# Minibinder design against a YggS family enzyme

The target is a YggS family pyridoxal phosphate-dependent enzyme from Actinomycetota, or possibly one domain of it. The binding site is formed mostly by loops. All structures and outcomes here come from computational prediction, and none is measured in an experiment.

Target sequence: MYLDKLESLNQEITALQKNYGLDNRKVEIMVVTKNQSNDTVTQLMDYKHNYFGENRVDELKVKKQSFPSARFAFIAPIQSRKFQTIMDYADEIHSIRRKKEIKIMSDSSWGGDYFIQVNIDNDTQKSGVEFAEVAQLIAYAEKEYKLPKGLMCIRSLSKDSNSSESFEKMKELNKAIKQIYPNYMSKLSMGMSNDYREAIIYGATVVRIGSKIFGF

Starting binder: MTEEQEKKEKKIKKEIKELLEKEDTMPPEEMVSRLKELLEKVRENPFFDLEIRLEHMISHFKDRIKERAQ

This is the structural model for those sequences.
């Protein structure tokens, strides 16, 4: 039962934070609702969960229209022709990686929150801002629009993966940004079903969970 | 996940890694096509972690195609 899995996950995260002395940081679970029905979202909201992630623009639109009081985050790569629709229906966008995207949000006066996606493992096979260039993009955003709410990453899929190293780098980058911009909100969107525990230990404030809740 | 689904997920992860090892010799158009085939297999299953990873990989290689044309 997916509601039982969500409750178990909430209890696990609470215990994890207590065990590591991290219980002064709020960790939000973004429940990824791709391919889930409106009935499923209704049941989650009846359970007092109202923060969801979507990877398809058509599902984002339908669900936000059906549940206007819920928070929806868009987490997939942005296709230029769909960007206006994403801004119309998303409360958050976690996949911003280009000056052009920041310019478009600024020109639209879009009021939602956004995260800059960082290519933290310096992996040429996945998207995101290269680690060395993040400060330049933040400076541009501060001048042209507003600071991001935080940073996002998806750790590399490799046979020698070291997910703790990636998350530690994200924590240090976030700390460096806060030193420069005292009003920066310092959120970290990182950790998915297979690595959320490590992500939380290293500073995640949003974990993105789909298959752990809706899998078998 | 069931044992069958876990085995299928591991197989798809291996196929992704094998494709990425060929990046230097494979045209990015072929890479996009091959990754899209894997994405369809992933979408039939509750493998969201792989789905989002594949979407971002495909976007990366599409950017390479666009940049080459500039």

The 70-residue binder lays its third helix across the site. The target offers it nonpolar residues such as Ile75, Pro77, Ile154 and Met192, flanked by the positive Lys34, Arg56, Arg97 and Arg98. Every replacement below is in the binder, and each variant is compared with the baseline, the best design so far.

## Lysine 13 to arginine, leucine 20 to isoleucine, glutamate 55 to arginine, aspartate 63 to glutamate

The calculation strongly disfavors this variant and finds no reliable binding mode. In the third helix, Glu55 hydrogen-bonds to target Asn55 and Asp63 pairs with target Arg97 and Arg98; positions 13 and 20 contribute little. An arginine near target Arg56 may be repelled, though no replacement is isolated.

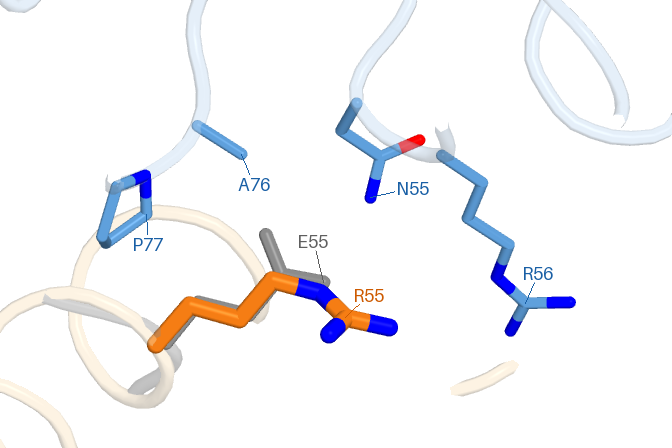
Glutamate 55 to arginine, overlaid on the baseline pose near target Asn55 and Arg56, with the old side chain gray, the new orange and target residues blue. In every panel, a dashed line is a polar contact in that particular model; the text goes by what most predictions agree on, which may be fewer bonds.

## Aspartate 49 to isoleucine, histidine 60 to glutamate

This pair is heavily disfavored, leaving the binder's placement uncertain. In the baseline, Asp49 rests against target Met192 and Ser193, while His60 only grazes target Ser127. These modest contacts do not explain so large a loss.

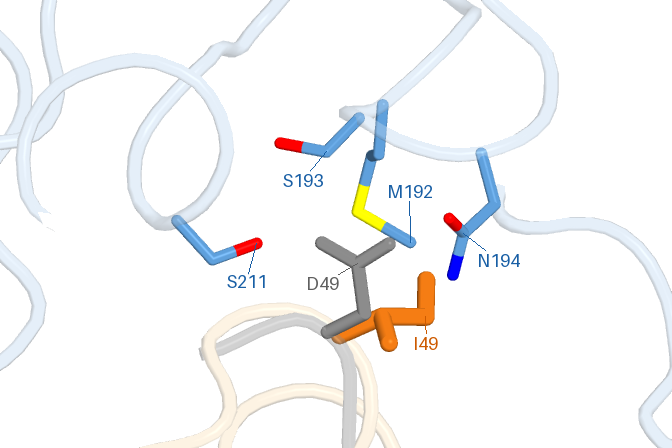
Aspartate 49 to isoleucine, overlaid on the baseline pose near target Met192 and Ser193.

## Glutamate 51 to proline, histidine 56 to glycine

The calculation sharply disfavors these replacements and yields no dependable complex. Glu51 forms a salt bridge with target Lys34, and His56 hydrogen-bonds to target Gln117 and the Ile75 backbone. Proline and glycine cannot supply these side-chain interactions, and both tend to destabilize helices.

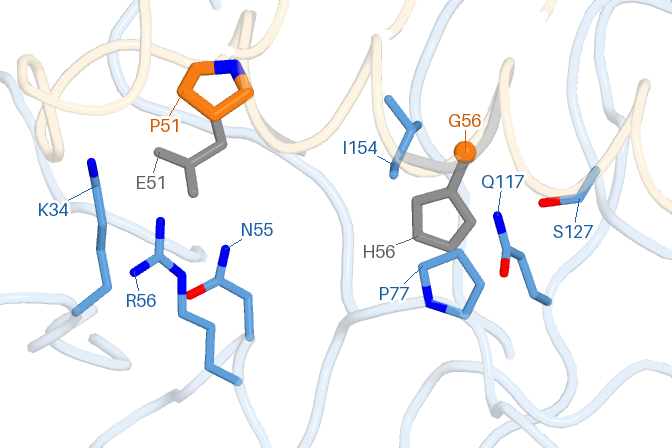
Both replacements, at 51 and 56, overlaid on the baseline pose near target Lys34, Pro77 and Gln117.

## Glutamate 55 to glutamine, histidine 56 to tyrosine

This variant is favored by the calculation and becomes the baseline. Gln55 keeps the hydrogen bond to target Asn55 and adds one to its backbone, as an amide can donate as well as accept. Tyr56 preserves the histidine's hydrogen bonds and extends its packing to target Gln117 and Ser127. Either gain could outweigh the lost bond between binder Ser59 and target Arg97.

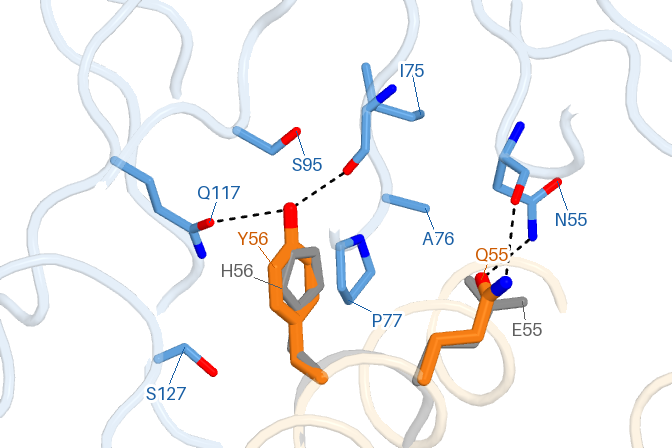
Glutamate 55 to glutamine and histidine 56 to tyrosine, with target Asn55, Ile75, Gln117 and Ser127.

## Glutamate 51 to alanine, isoleucine 52 to threonine, tyrosine 56 to alanine, methionine 57 to arginine

The combination is strongly disfavored, with no trustworthy docking. It removes the Glu51 charge and the Tyr56 ring, makes position 52 more polar beside target Ile75 and Ile154, and adds charge where Met57 meets target Gln125. Several losses probably compound along the helix.

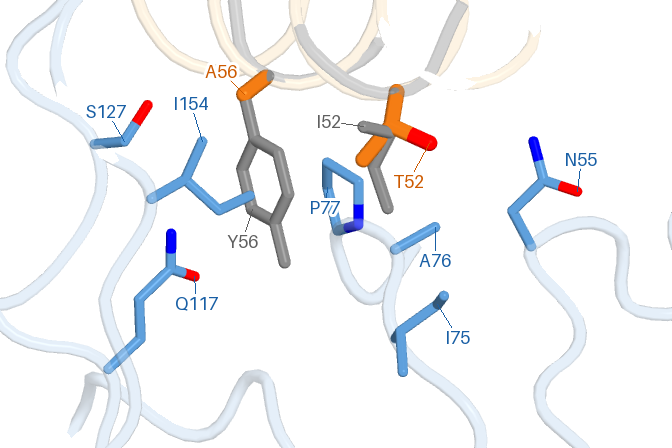
Tyrosine 56 to alanine and isoleucine 52 to threonine, overlaid on the baseline pose near target Ile75 and Ile154.

## Isoleucine 12 to valine, lysine 17 to leucine, arginine 43 to tyrosine, methionine 57 to isoleucine

The calculation favors this set, and all four replacements carry forward. In the second helix, Arg43 sits near the like-charged target Arg56; tyrosine keeps the packing without the repulsion and gains hydrogen bonds to target Lys34 and Asn35. In the first helix, Leu17 meets target Leu157, which the baseline's lysine does not steadily reach. Val12 stays off the interface, and Ile57 still touches target Gln125. Positions 43 and 17 are plausible contributors, though neither is tested alone.

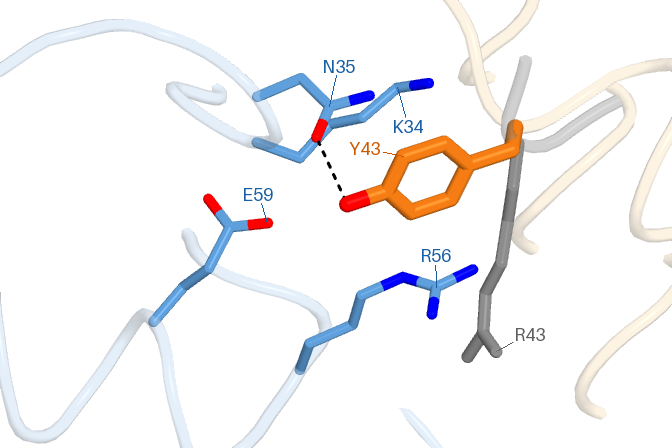
Arginine 43 to tyrosine, with target Lys34, Asn35, Arg56 and Glu59.

## Arginine 53 to lysine

Lysine is favored by the calculation, giving a new baseline. It lies against target Ile154 and Leu157 as arginine does, but gives up a hydrogen bond to the target's Arg155 backbone. Elsewhere, binder Leu20, Tyr56 and Ser59 gain bonds to target Gln125, Ser127 and Arg97 respectively, while other contacts lapse, including Tyr56's bond to target Gln117. The local contacts do not explain the gain; the binder may settle differently.

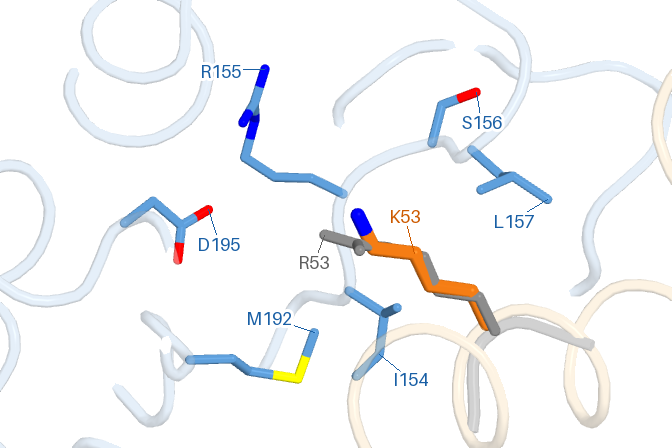
Arginine 53 to lysine, with target Ile154, Arg155 and Leu157.

## Phenylalanine 48 to histidine

The calculation disfavors this replacement. Early in the third helix, Phe48 nestles among target Val32, Lys34, Asn55 and Ile75, with its backbone bonded to target Ser211. Histidine retains only the Val32 and Lys34 contacts, suggesting that a smaller, more polar ring fills this pocket less well.

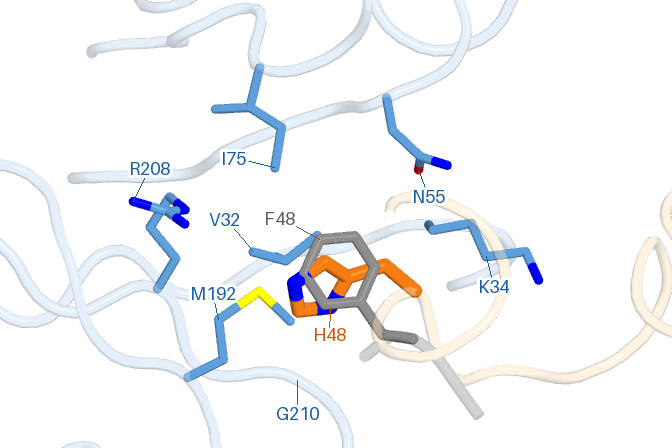
Phenylalanine 48 to histidine, with target Val32, Lys34, Asn55 and Ile75.

## Lysine 66 to glutamate, arginine 68 to glutamate

The calculation has no real preference here, so the baseline stays. Glu66 removes a like-charge approach to target Arg98 but only brushes that residue, and position 68 has no lasting contact either way. Binder Asp49 gains a hydrogen bond to target Asn194, without evident benefit.

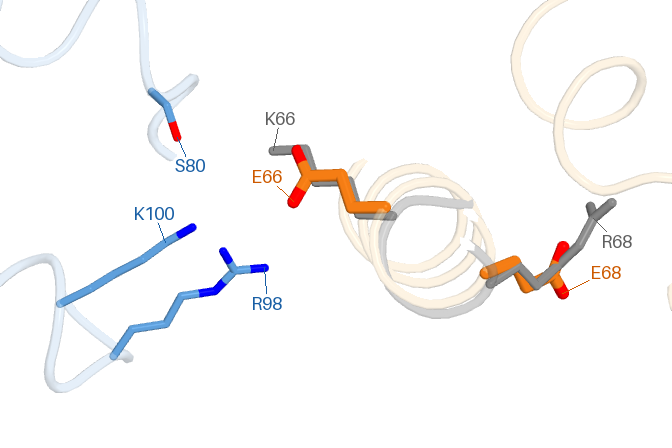
Lysine 66 and arginine 68 to glutamate, with target Ser80, Arg98 and Lys100.

## Glutamate 51 to tyrosine

This single replacement is strongly disfavored, and no credible complex emerges. Glu51 bridges target Lys34 and Arg56 and hydrogen-bonds to target Asn55. A bulky, neutral ring cannot form those salt bridges, so a carboxylate probably matters here.

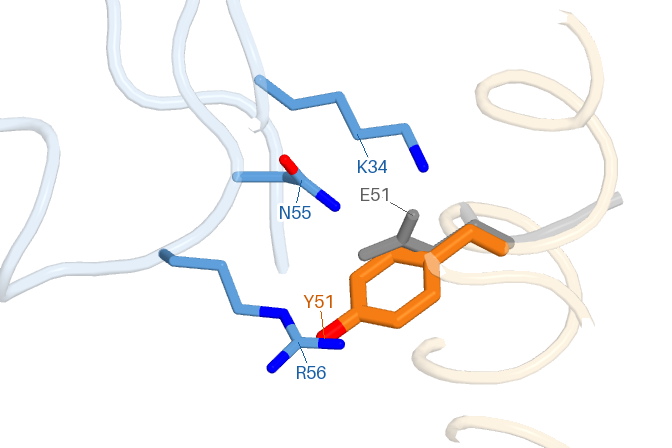
Glutamate 51 to tyrosine, overlaid on the baseline pose near target Lys34, Asn55 and Arg56.

## Proline 46 to histidine

Histidine is disfavored by the calculation. In the loop before the third helix, Pro46 touches target Gly215 and bonds through its backbone to target Ser211. Histidine contacts target Asn35 instead, and binder Tyr43 and Asn45 lose their backbone bonds to target Lys34. Proline's rigidity may hold this loop in position.

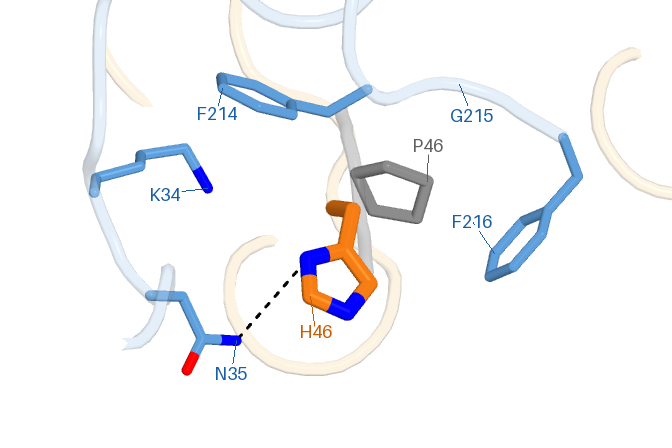
Proline 46 to histidine, with target Lys34, Asn35 and Gly215.

## Lysine 62 to leucine

The result is essentially neutral, and leucine is not kept. Lys62 only skims target Gln79, and leucine finds no consistent partner, as suits a peripheral position. New hydrogen bonds from binder Asp49 to target Asn194 again bring no clear advantage.

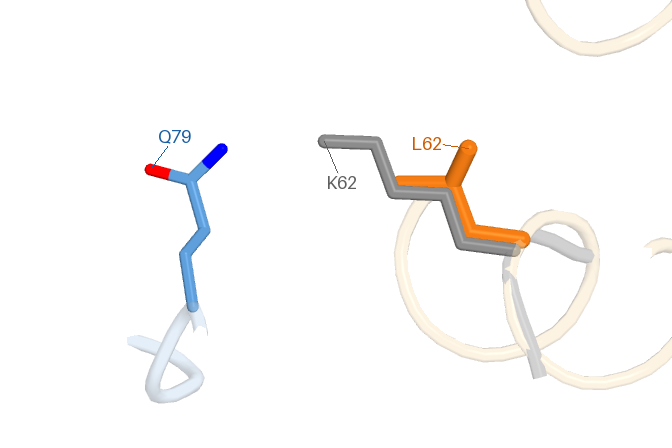
Lysine 62 to leucine, with target Gln79.

## Glutamate 51 to proline

On its own, proline is heavily disfavored, and the binder has no settled position. The salt bridges to target Lys34 and Arg56 become impossible, and the helix may distort. Since tyrosine also fares badly, the missing carboxylate is the likeliest common cause.

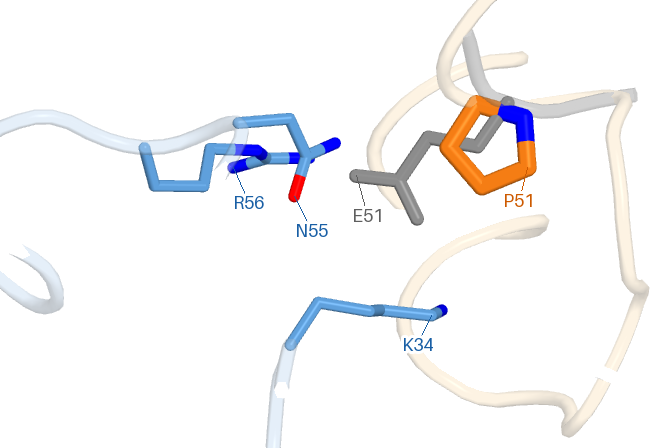
Glutamate 51 to proline, overlaid on the baseline pose near target Lys34, Asn55 and Arg56.

## Methionine 1 to tryptophan, tyrosine 43 to glutamine, glutamate 51 to tryptophan, glutamine 55 to isoleucine

The calculation strongly disfavors this variant and cannot place it reliably. Met1 is marginal, but Tyr43, Glu51 and Gln55 all hydrogen-bond within the polar patch around target Lys34 and Asn55. Losing Glu51 might suffice, so little can be inferred about the others.

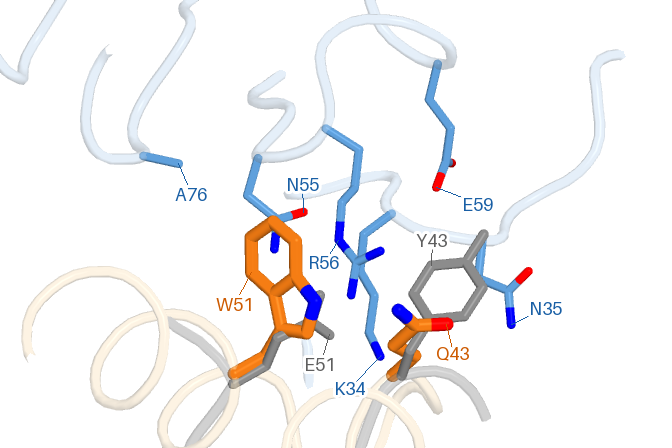
Glutamate 51 to tryptophan and tyrosine 43 to glutamine, overlaid on the baseline pose near target Lys34 and Arg56.

## Tyrosine 43 to arginine, glutamate 51 to alanine, isoleucine 52 to glutamine, isoleucine 57 to glutamine

These replacements are sharply disfavored and give no convincing arrangement. Positive charge returns near target Arg56 just as its partner Glu51 disappears. Polar amides also replace Ile52, against target Ile75 and Met192, and Ile57, against target Leu157. Both charge and packing could suffer.

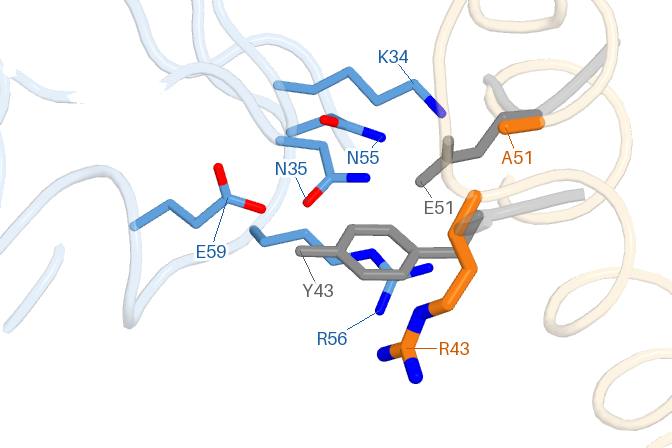
Tyrosine 43 to arginine and glutamate 51 to alanine, overlaid on the baseline pose near target Lys34 and Arg56.

## Phenylalanine 48 to glutamine, aspartate 63 to glutamate

The calculation strongly disfavors this pair. Gln48 hydrogen-bonds to the backbone of target Val32 and Ser211 but loses contact with target Asn55 and Ile75, while binder Leu20 and Glu23 release target Gln125. Glu63 preserves the salt bridges to target Arg97 and Arg98. Given the histidine result, position 48 is the likelier cause: hydrogen bonds seem a poor substitute for nonpolar bulk there.

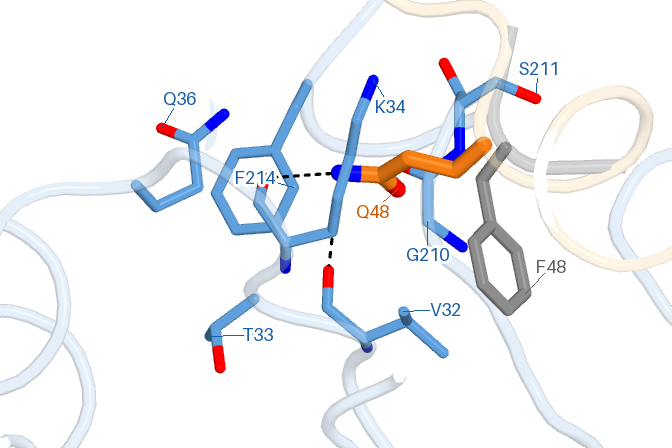
Phenylalanine 48 to glutamine, with target Val32, Lys34, Gly210 and Ser211.

## Tyrosine 56 to leucine

Leucine is heavily disfavored, and the predicted complex becomes unreliable. Tyr56 lies among target Ala76, Pro77, Gln117, Lys126 and Ile154 and hydrogen-bonds to the target's Ile75 backbone. Histidine and tyrosine both offer a flat ring with a polar group, so hydrophobicity alone appears insufficient.

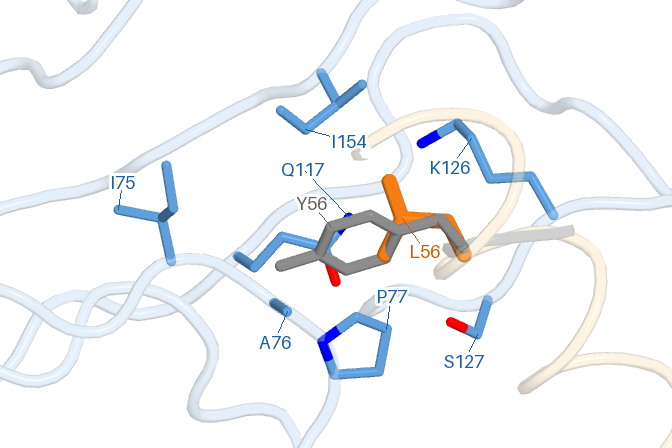
Tyrosine 56 to leucine, overlaid on the baseline pose near target Ile75, Pro77 and Gln117.

## Leucine 17 to phenylalanine, aspartate 63 to arginine

This variant is disfavored by the calculation. Phe17 keeps contact with target Leu157 and also reaches target Ser158. Arg63 bonds to the target's Lys126 backbone, but trades the salt bridges to target Arg97 and Arg98 for a like-charge approach to Arg97. Charge reversal is a plausible cause, although Phe17 might contribute, since nearby binder Leu20 and Glu23 lose hold of target Gln125.

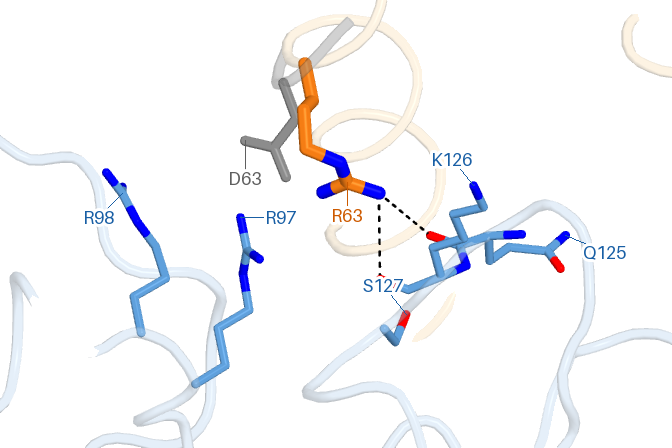
Aspartate 63 to arginine, with target Arg97, Arg98 and Lys126.

## The final design and the target's preferences

The best design is the baseline established by arginine 53 to lysine, which also carries Val12, Leu17, Tyr43, Gln55, Tyr56 and Ile57. The calculation strongly favors it over the start and models its interface with confidence.

Final binder: MTEEQEKKEKKVKKEILELLEKEDTMPPEEMVSRLKELLEKVYENPFFDLEIKLQYIISHFKDRIKERAQ

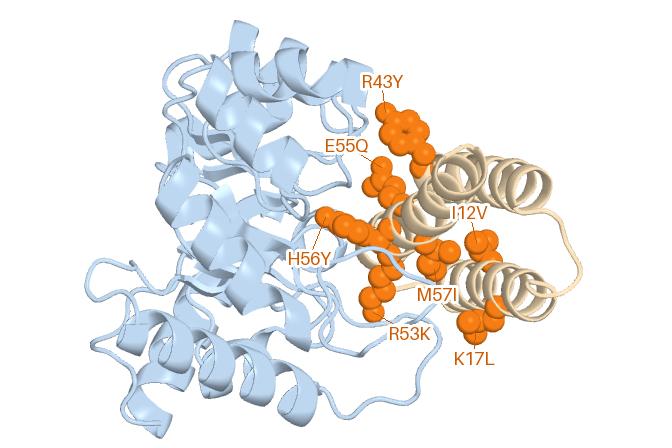
The final complex, with the target pale blue, the binder pale orange and side chains that differ from the start as orange spheres.

The predictions favor a third helix anchored by a nonpolar ring at binder position 48, a carboxylate at 51 between target Lys34 and Arg56, and an aromatic, hydrogen-bonding side chain at 56. They also prefer proline to histidine at 46, and lysine to arginine at 53.

With less certainty, since these positions change only in combination, they support glutamine at 55, neutral tyrosine at 43, an acid at 63 facing target Arg97 and Arg98, and nonpolar side chains at 17, 52 and 57. Positions 62, 66 and 68 appear tolerant. The predictions argue against polar replacements at 48, loss of the charge at 51 or the ring at 56, and added positive charge facing target Arg56 or Arg97.